# A nanobody against ribosomal protein bS20c

The target is bS20c, a protein of the small subunit of the chloroplast ribosome. The site is a mostly helical surface where hydrophobic side chains lie among lysines, arginines and polar groups.

Target sequence: MANTKSALKSIKKSTRNYIRNRSNKSAVRTIYKRCVNSIAEYTDDTASKVQHQLNFTYSKLDKAVKQGIYHKNKAARKKAQLARLLKLKLNN

Starting nanobody (VHH): QVQLVESGGGLVQAEGSLRLSCLVSGDFSSFLAMGWYRQAPGKQREFVARIYFTGRTKYADSVRGRFTISKDNSKKTLYLQMGSLQPEDTAVYYCRLVSTSDYWGQGTQVTVSS

Backbone model:
Amino acid sequence: MANTKSALKSIKKSTRNYIRNRSNKSAVRTIYKRCVNSIAEYTDDTASKVQHQLNFTYSKLDKAVKQGIYHKNKAARKKAQLARLLKLKLNN
Amino acid sequence: QVQLVESGGGLVQAEGSLRLSCLVSGDFSSFLAMGWYRQAPGKQREFVARIYFTGRTKYADSVRGRFTISKDNSKKTLYLQMGSLQPEDTAVYYCRLVSTSDYWGQGTQVTVSS
């Protein structure tokens, strides 16, 4: 009888975690794409703004790892991709 | 492993139009950016146009308003529609695909006669 109540509690927790993780993953993906577009529009006049967006995005990627949404390797790859796109823009 | 093959170059009159194509063999779905560059004789290769995986496009100032970059995912093809061509646009045009690696095509010659 205790197993049935514990099983329902576990199902509720799993459902709540799934919904939260899906929402957070979608938010991280949006922030990542926004950063890509910010890099694409980089100019000398916007350099400070783009650096701020890059730092913000790196922080969100690290948080995604801490939250278990991304594996550390995926976050590292996304950071490397942003760095590569920045280099592409600067060297044209 | 990715290979890029440009086509569509040729001889065209000033004020004419031309569409370049770049067929991508291999993984087309995970690129970061694709683009076109050009190199005239005795000059450094220069950026022409780029499309990012987000759909955002960027153009060199010298071609803005005259050239349009686009892609067709189903055909794994990148395009450069070139309008209002001038002799200064004469160059070898190269396709580029940026992913984890940096891939270049062999180039296609565009010659604009006055």
């Amino acid at each position: 009888m205790a197993n049935t109540k514990s099983a329902l509690k576990s199902i509720k927790k799993s459902t709540r975690n799934y919904i939260r993780n899906r929402s957070n993953k979608s938010a991280v993906r949006t922030i990542y794409k926004r950063c890509v577009n910010s890099i694409a529009e980089y100019t000398d006049d916007t350099a400070s703004k783009v650096q701020h967006q890059l730092n913000f995005t790196y922080s969100k990627l690290d948080k995604a790892v801490k939250q278990g949404i991304y594996h550390k390797n995926k976050a590292a790859r996304k950071k490397a991709q942003l760095a590569r796109l920045l280099k592409l823009k600067l060297n044209n | 492993q990715v290979q890029l093959v440009e086509s569509g170059g040729g001889l065209v009159q000033a004020e004419g139009s031309l569409r370049l194509s770049c067929l991508v063999s291999g993984d087309f779905s995970s690129f970061l950016a694709m683009g076109w560059y050009r190199q005239a004789p005795g000059k450094q290769r220069e950026f022409v146009a780029r499309i990012y995986f987000t759909g955002r496009t960027k153009y060199a100032d010298s071609v803005r308003g005259r050239f349009t970059i686009s892609k067709d995912n189903s055909k794994k093809t990148l395009y450069l529609q070139m309008g209002s061509l001038q002799p200064e646009d004469t160059a070898v045009y190269y396709c580029r695909l940026v992913s984890t690696s940096d891939y270049w095509g062999q180039g296609t010659q565009v010659t604009v006669s006055s």

Residues are numbered sequentially along each chain, not by an antibody scheme. All structures and binding effects here are model predictions, and experiments could show something different. Each candidate adds mutations to the reference, the best nanobody up to that point, and is compared with it.

## CDR3 and the target's Arg84

The first candidate carries S99D, at a CDR3 serine whose backbone hydrogen-bonds to the target's Arg84. The mutation is predicted to be strongly deleterious. No reliable binding pose emerges. Aspartate has the same backbone groups, so the trouble may lie in accommodating its charge or in a changed loop shape.

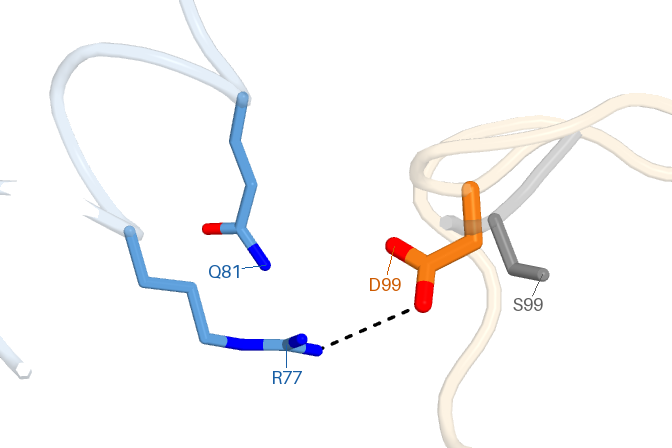
S99D is shown with target Arg77 and Gln81, the old side chain in gray, the new one in orange and target residues in blue. The close-ups each come from a single predicted structure, whose polar contacts are dashed; the text counts only contacts that most of the models share.

T100E+D102W replaces two CDR3 residues that only graze target Arg84. This candidate is a much poorer predicted binder. The model cannot place it with confidence, and the effects of the added charge and the bulky indole cannot be separated.

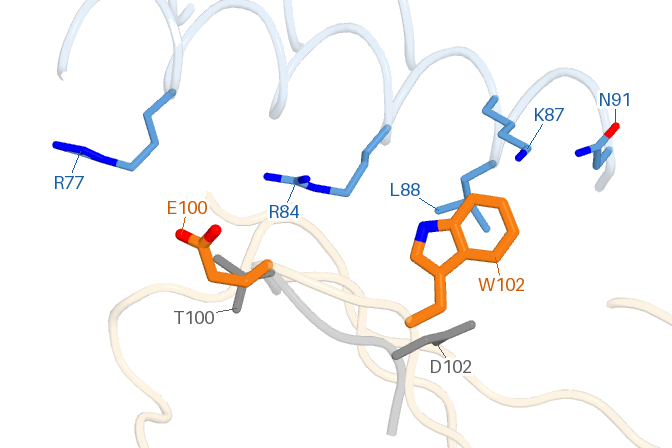
T100E+D102W is shown with target Arg77, Arg84, Lys87, Leu88 and Asn91.

S101D changes another serine whose backbone hydrogen-bonds to target Arg84. The modelled interface deteriorates sharply. With no dependable pose the cause is unclear, but an acid near an arginine is evidently not sufficient in this loop.

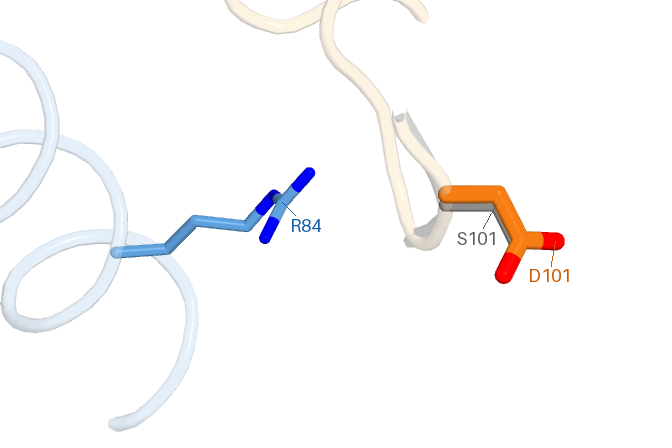
S101D is shown with target Arg84.

S99E returns to Ser99 and its backbone bond with target Arg84. The modelled interaction gets far weaker. Again the pose is uncertain. Acids of both lengths give the same result, suggesting that this position suits a small, neutral residue.

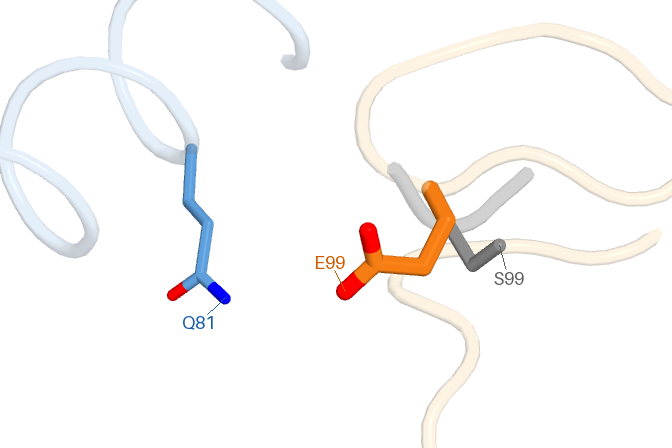
S99E is shown with target Gln81.

## CDR1 and CDR2 on the helical face

L32V+Y52I alters the nanobody's Leu32, which rests on target Gln81 and Leu85, and Tyr52, which covers target Val36, Ala40 and Leu85. The pair is predicted to be very harmful. No convincing complex forms. Both replacements are hydrophobic but smaller and beta-branched, so either may fit this surface poorly.

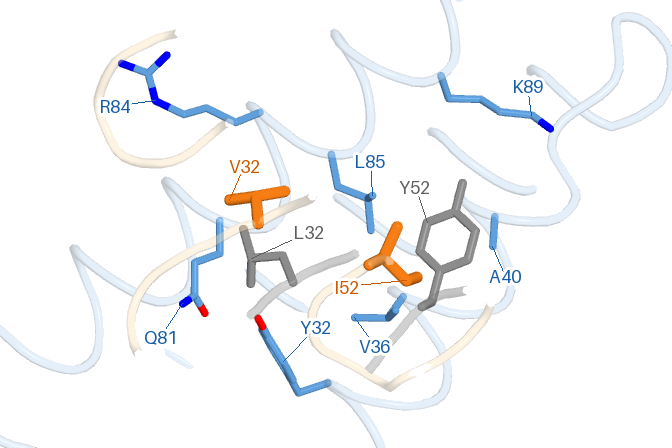
L32V+Y52I is shown with nearby target residues, including Val36, Ala40, Gln81 and Leu85.

Y52T+D102S removes the same tyrosine from the target's hydrophobic patch, along with the aspartate that brushes Arg84. The result is a far poorer predicted binder. Its placement is unresolved. Threonine probably cannot cover what the ring does, although this candidate does not isolate that change.

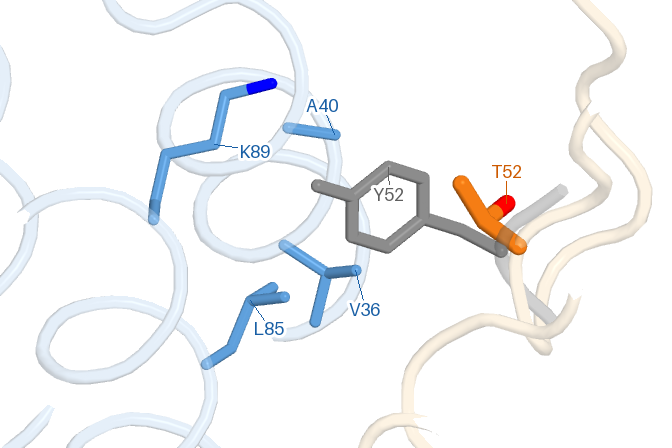
The Y52T mutation is shown with target Val36, Ala40, Leu85 and Lys89.

A33E replaces a CDR1 alanine in light contact with target Leu85 and Leu88. It is predicted to be highly deleterious. The model finds no credible pose. A long, charged side chain may be both crowded and poorly solvated against these leucines.

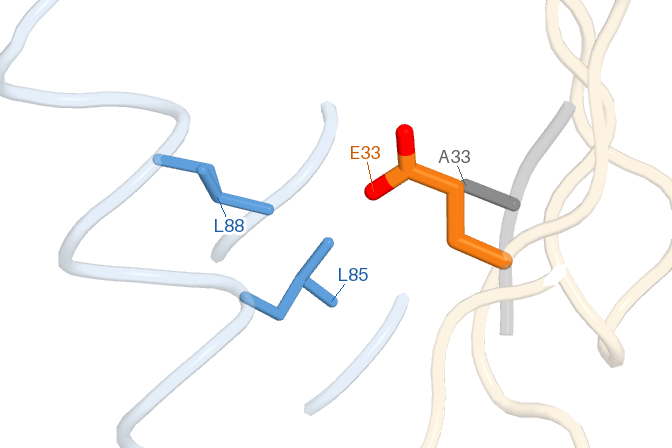
A33E is shown with target Leu85 and Leu88.

T54L changes a CDR2 threonine that lies against target Lys33 and Val36 and hydrogen-bonds to Asn37. The modelled interaction gets much weaker. No pose is trustworthy, but leucine is larger and has no hydroxyl, so crowding and a lost hydrogen bond are plausible causes.

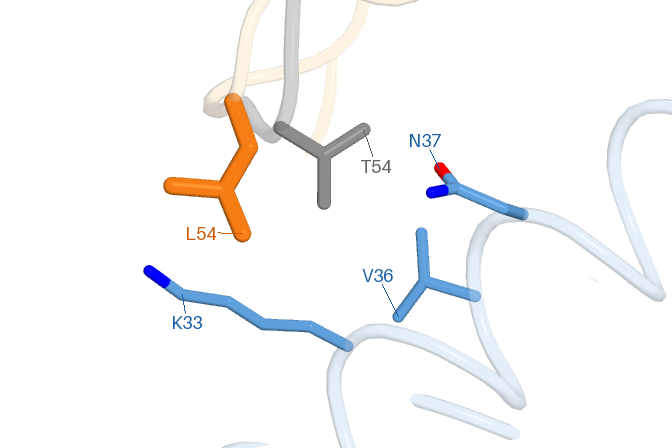
T54L, laid onto the reference's pose, is shown with target Lys33, Val36 and Asn37.

## CDR3 and CDR1 around the target's Gln81

T100D+S101E changes Thr100, which only skims target Arg84, and Ser101, whose backbone bonds to it. The modelled interface improves greatly, and this candidate becomes the reference. Asp100 forms a salt bridge with target Arg77 and a hydrogen bond with Gln81, while Glu101 keeps only a faint contact with Arg84. The short carboxylate at position 100 appears well placed for its partners, though both mutations arrive together.

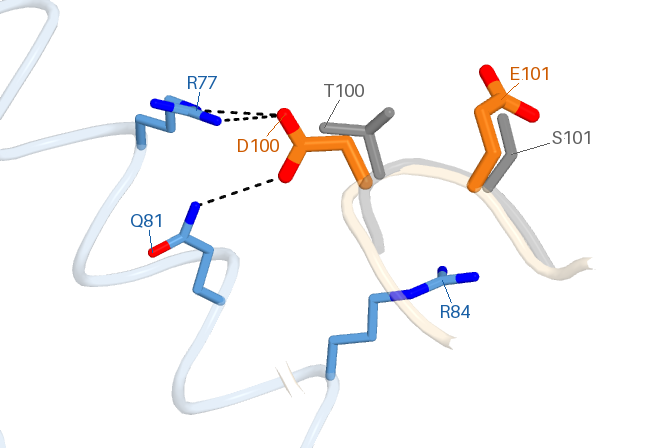
T100D+S101E is shown with target Arg77, Gln81 and Arg84.

D100T restores the threonine in place of the aspartate bonded to target Arg77 and Gln81, leaving Glu101 as it is. The reversion is predicted to be very harmful. Thr100 makes neither bond and merely grazes Arg84. CDR2 contacts also shift, with Tyr52 leaving target Val36. This isolates Asp100 as important, probably through those polar bonds, and the reference keeps it.

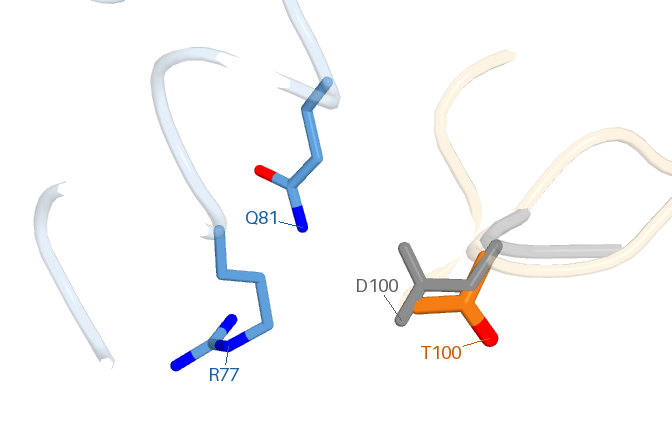
D100T is shown with target Arg77 and Gln81.

L32D+D102E puts an acid where Leu32 meets target Gln81 and Leu85, and lengthens the aspartate at the fringe of Arg84. Predicted binding becomes far poorer. The complex has no reliable pose. A charge against Leu85 seems the likelier problem, but the mutations are not tested apart.

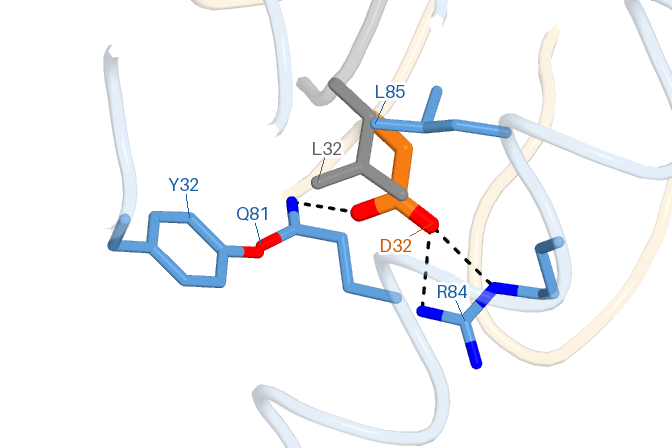
The L32D mutation is shown with target Tyr32, Gln81, Arg84 and Leu85.

## CDR2 and the target's Glu41

K58N replaces a lysine that packs against target Glu41 and forms a salt bridge with it, while also sitting near the positive Lys89. The mutation is predicted to be beneficial and is carried into the reference. Asn58 hydrogen-bonds to the backbone of target Ala40. The nanobody's Arg56 moves its packing from target Asn37 to Ala40 and Glu41, and Arg50 gains a hydrogen bond to Asn92. These contacts and the relief of charge repulsion may outweigh the lost salt bridge.

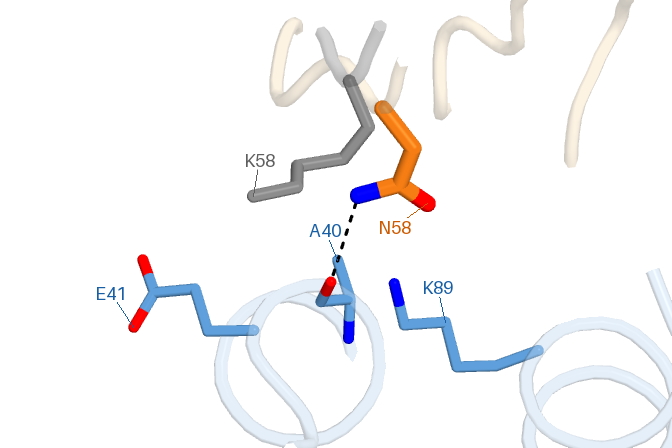
K58N is shown with target Ala40, Glu41 and Lys89.

R56K swaps the arginine that lies on target Ala40 and Glu41 and forms a salt bridge with the latter. The exchange is predicted to be neutral, so Arg56 stays. Lysine keeps both the packing and the salt bridge, suggesting that either long, positive side chain serves here.

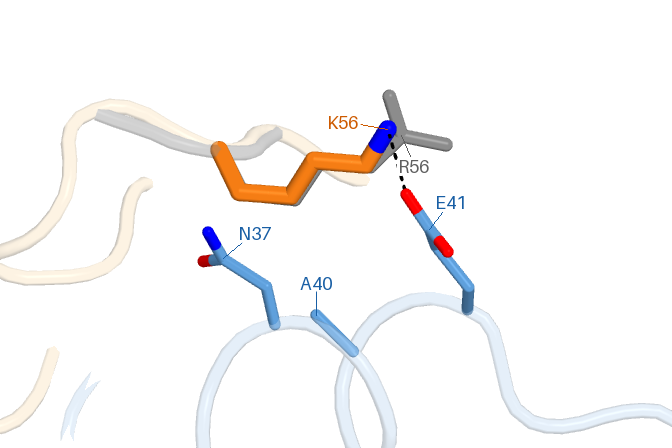
R56K is shown with target Asn37, Ala40 and Glu41.

## Contacts around the rim of the site

D102S, now on its own, removes the acid that lightly touches target Arg84. It is predicted to be harmless, and the reference is unchanged. Serine makes the same marginal contact, so this charge seems to contribute little. That points to Y52T as the problem in Y52T+D102S, although the background differs.

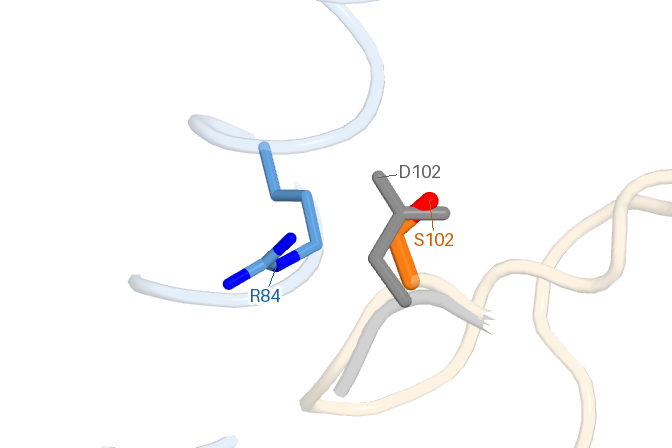
D102S is shown with target Arg84.

L32P+D102Q again changes the leucine on target Gln81 and Leu85 and the aspartate bordering Arg84. The modelled interface deteriorates badly. Pro32 and Gln102 touch the same residues as their predecessors, but Asp100 loses its bonds to target Arg77 and Gln81, and Arg50 its bond to Asn92. Proline may reshape CDR1 and displace the other loops, though a role for Gln102 is not excluded.

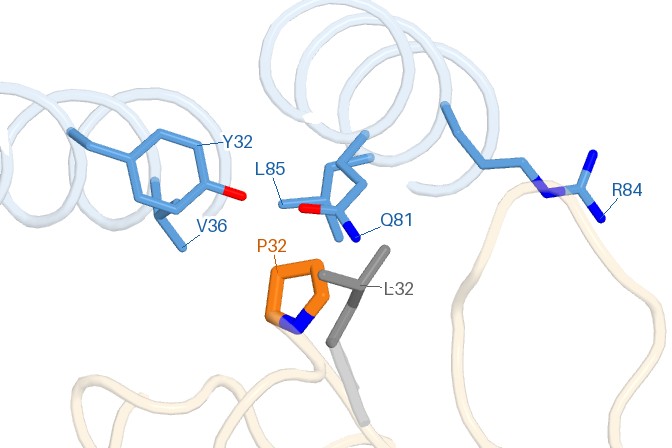
The L32P mutation is shown with target Tyr32, Val36, Gln81, Arg84 and Leu85.

R50I replaces the CDR2 arginine that packs against target Leu88 and hydrogen-bonds to Asn92. The modelled interaction gets much weaker. Ile50 hardly reaches Leu88 and loses the hydrogen bond, and the nanobody's framework Tyr37 no longer packs on Asn92. The position seems to need arginine's length and polar tip.

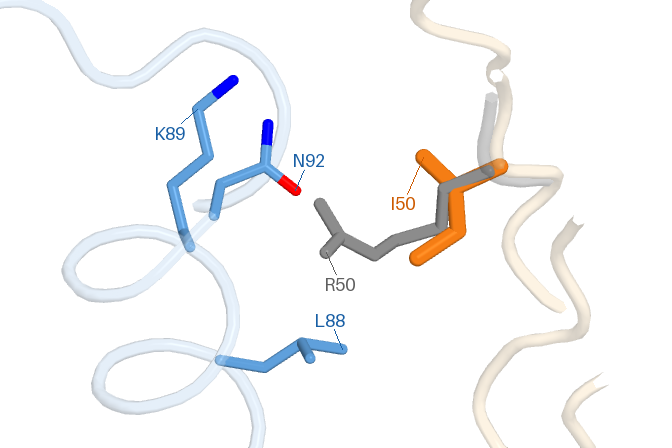
R50I is shown with target Leu88, Lys89 and Asn92.

F53Y adds a hydroxyl to the ring lying on target Tyr32, Lys33 and Val36. The candidate is an equally good predicted binder, within a small margin, and Phe53 is retained. Tyr53 still meets Tyr32 and Val36 but loses Lys33, while the nanobody's Val98 loses its packing on target Leu88. The shared aromatic ring probably supplies what matters.

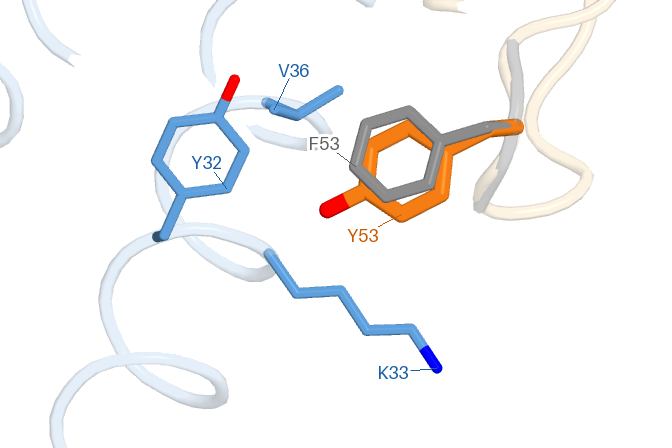
F53Y is shown with target Tyr32, Lys33 and Val36.

E101D shortens the glutamate in slight contact with target Arg84. The change is predicted to be neutral and is not adopted. Asp101 is just as peripheral. The contacts do not explain why aspartate is tolerated here when S101D is so damaging in the starting design, but anchoring by Asp100 may make the difference.

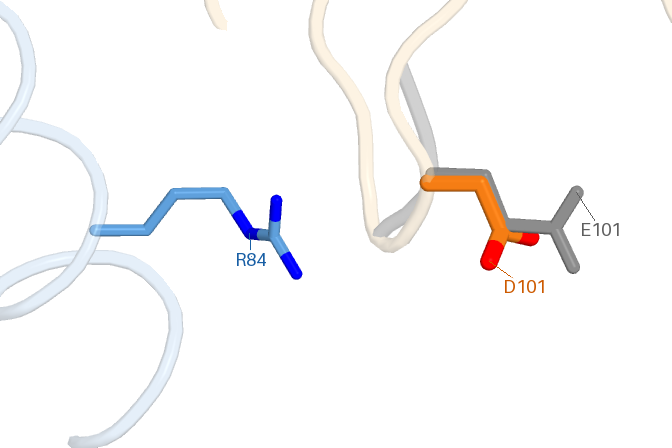
E101D is shown with target Arg84.

## The resulting complex

The best design carries K58N+T100D+S101E. It is a far better predicted binder than the starting nanobody, and its interface is modelled with confidence.

Final sequence: QVQLVESGGGLVQAEGSLRLSCLVSGDFSSFLAMGWYRQAPGKQREFVARIYFTGRTNYADSVRGRFTISKDNSKKTLYLQMGSLQPEDTAVYYCRLVSDEDYWGQGTQVTVSS

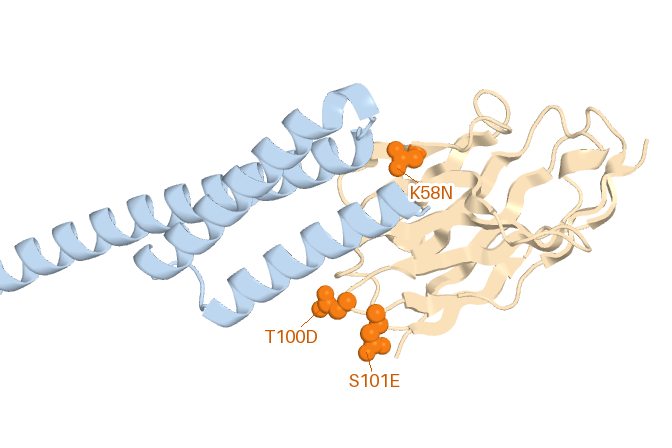
The whole final complex is shown with the target in pale blue, the nanobody in pale orange and the side chains that differ from the start as orange spheres.

## What the target wants from a binder

The predictions favor hydrophobic cover for the target's Val36, Ala40, Leu85 and Leu88. The nanobody supplies this through Leu32, Tyr52, Val98 and an aromatic ring at position 53, with a small Ala33 alongside. The evidence for Leu32 and Tyr52 comes only from paired mutations, and Val98 is never varied.

Around this patch, they favor precisely placed polar groups. Asp100 engages target Arg77 and Gln81, Arg50 spans Leu88 and Asn92, and Thr54 bonds to Asn37. Arginine or lysine at position 56 pairs with target Glu41, while neutral Asn58 meets the Ala40 backbone and avoids a positive charge near Lys89. Ser99 holds target Arg84 through its backbone. With Asp100 present, position 101 accepts either acid and position 102 accepts serine.

The predictions argue against acids at positions 33 and 99, aliphatic replacements for Arg50 or Thr54, and probably any shrinking of Leu32 or Tyr52. Although the target is rich in positive charge, an added acid is favored most clearly where it reaches a specific partner.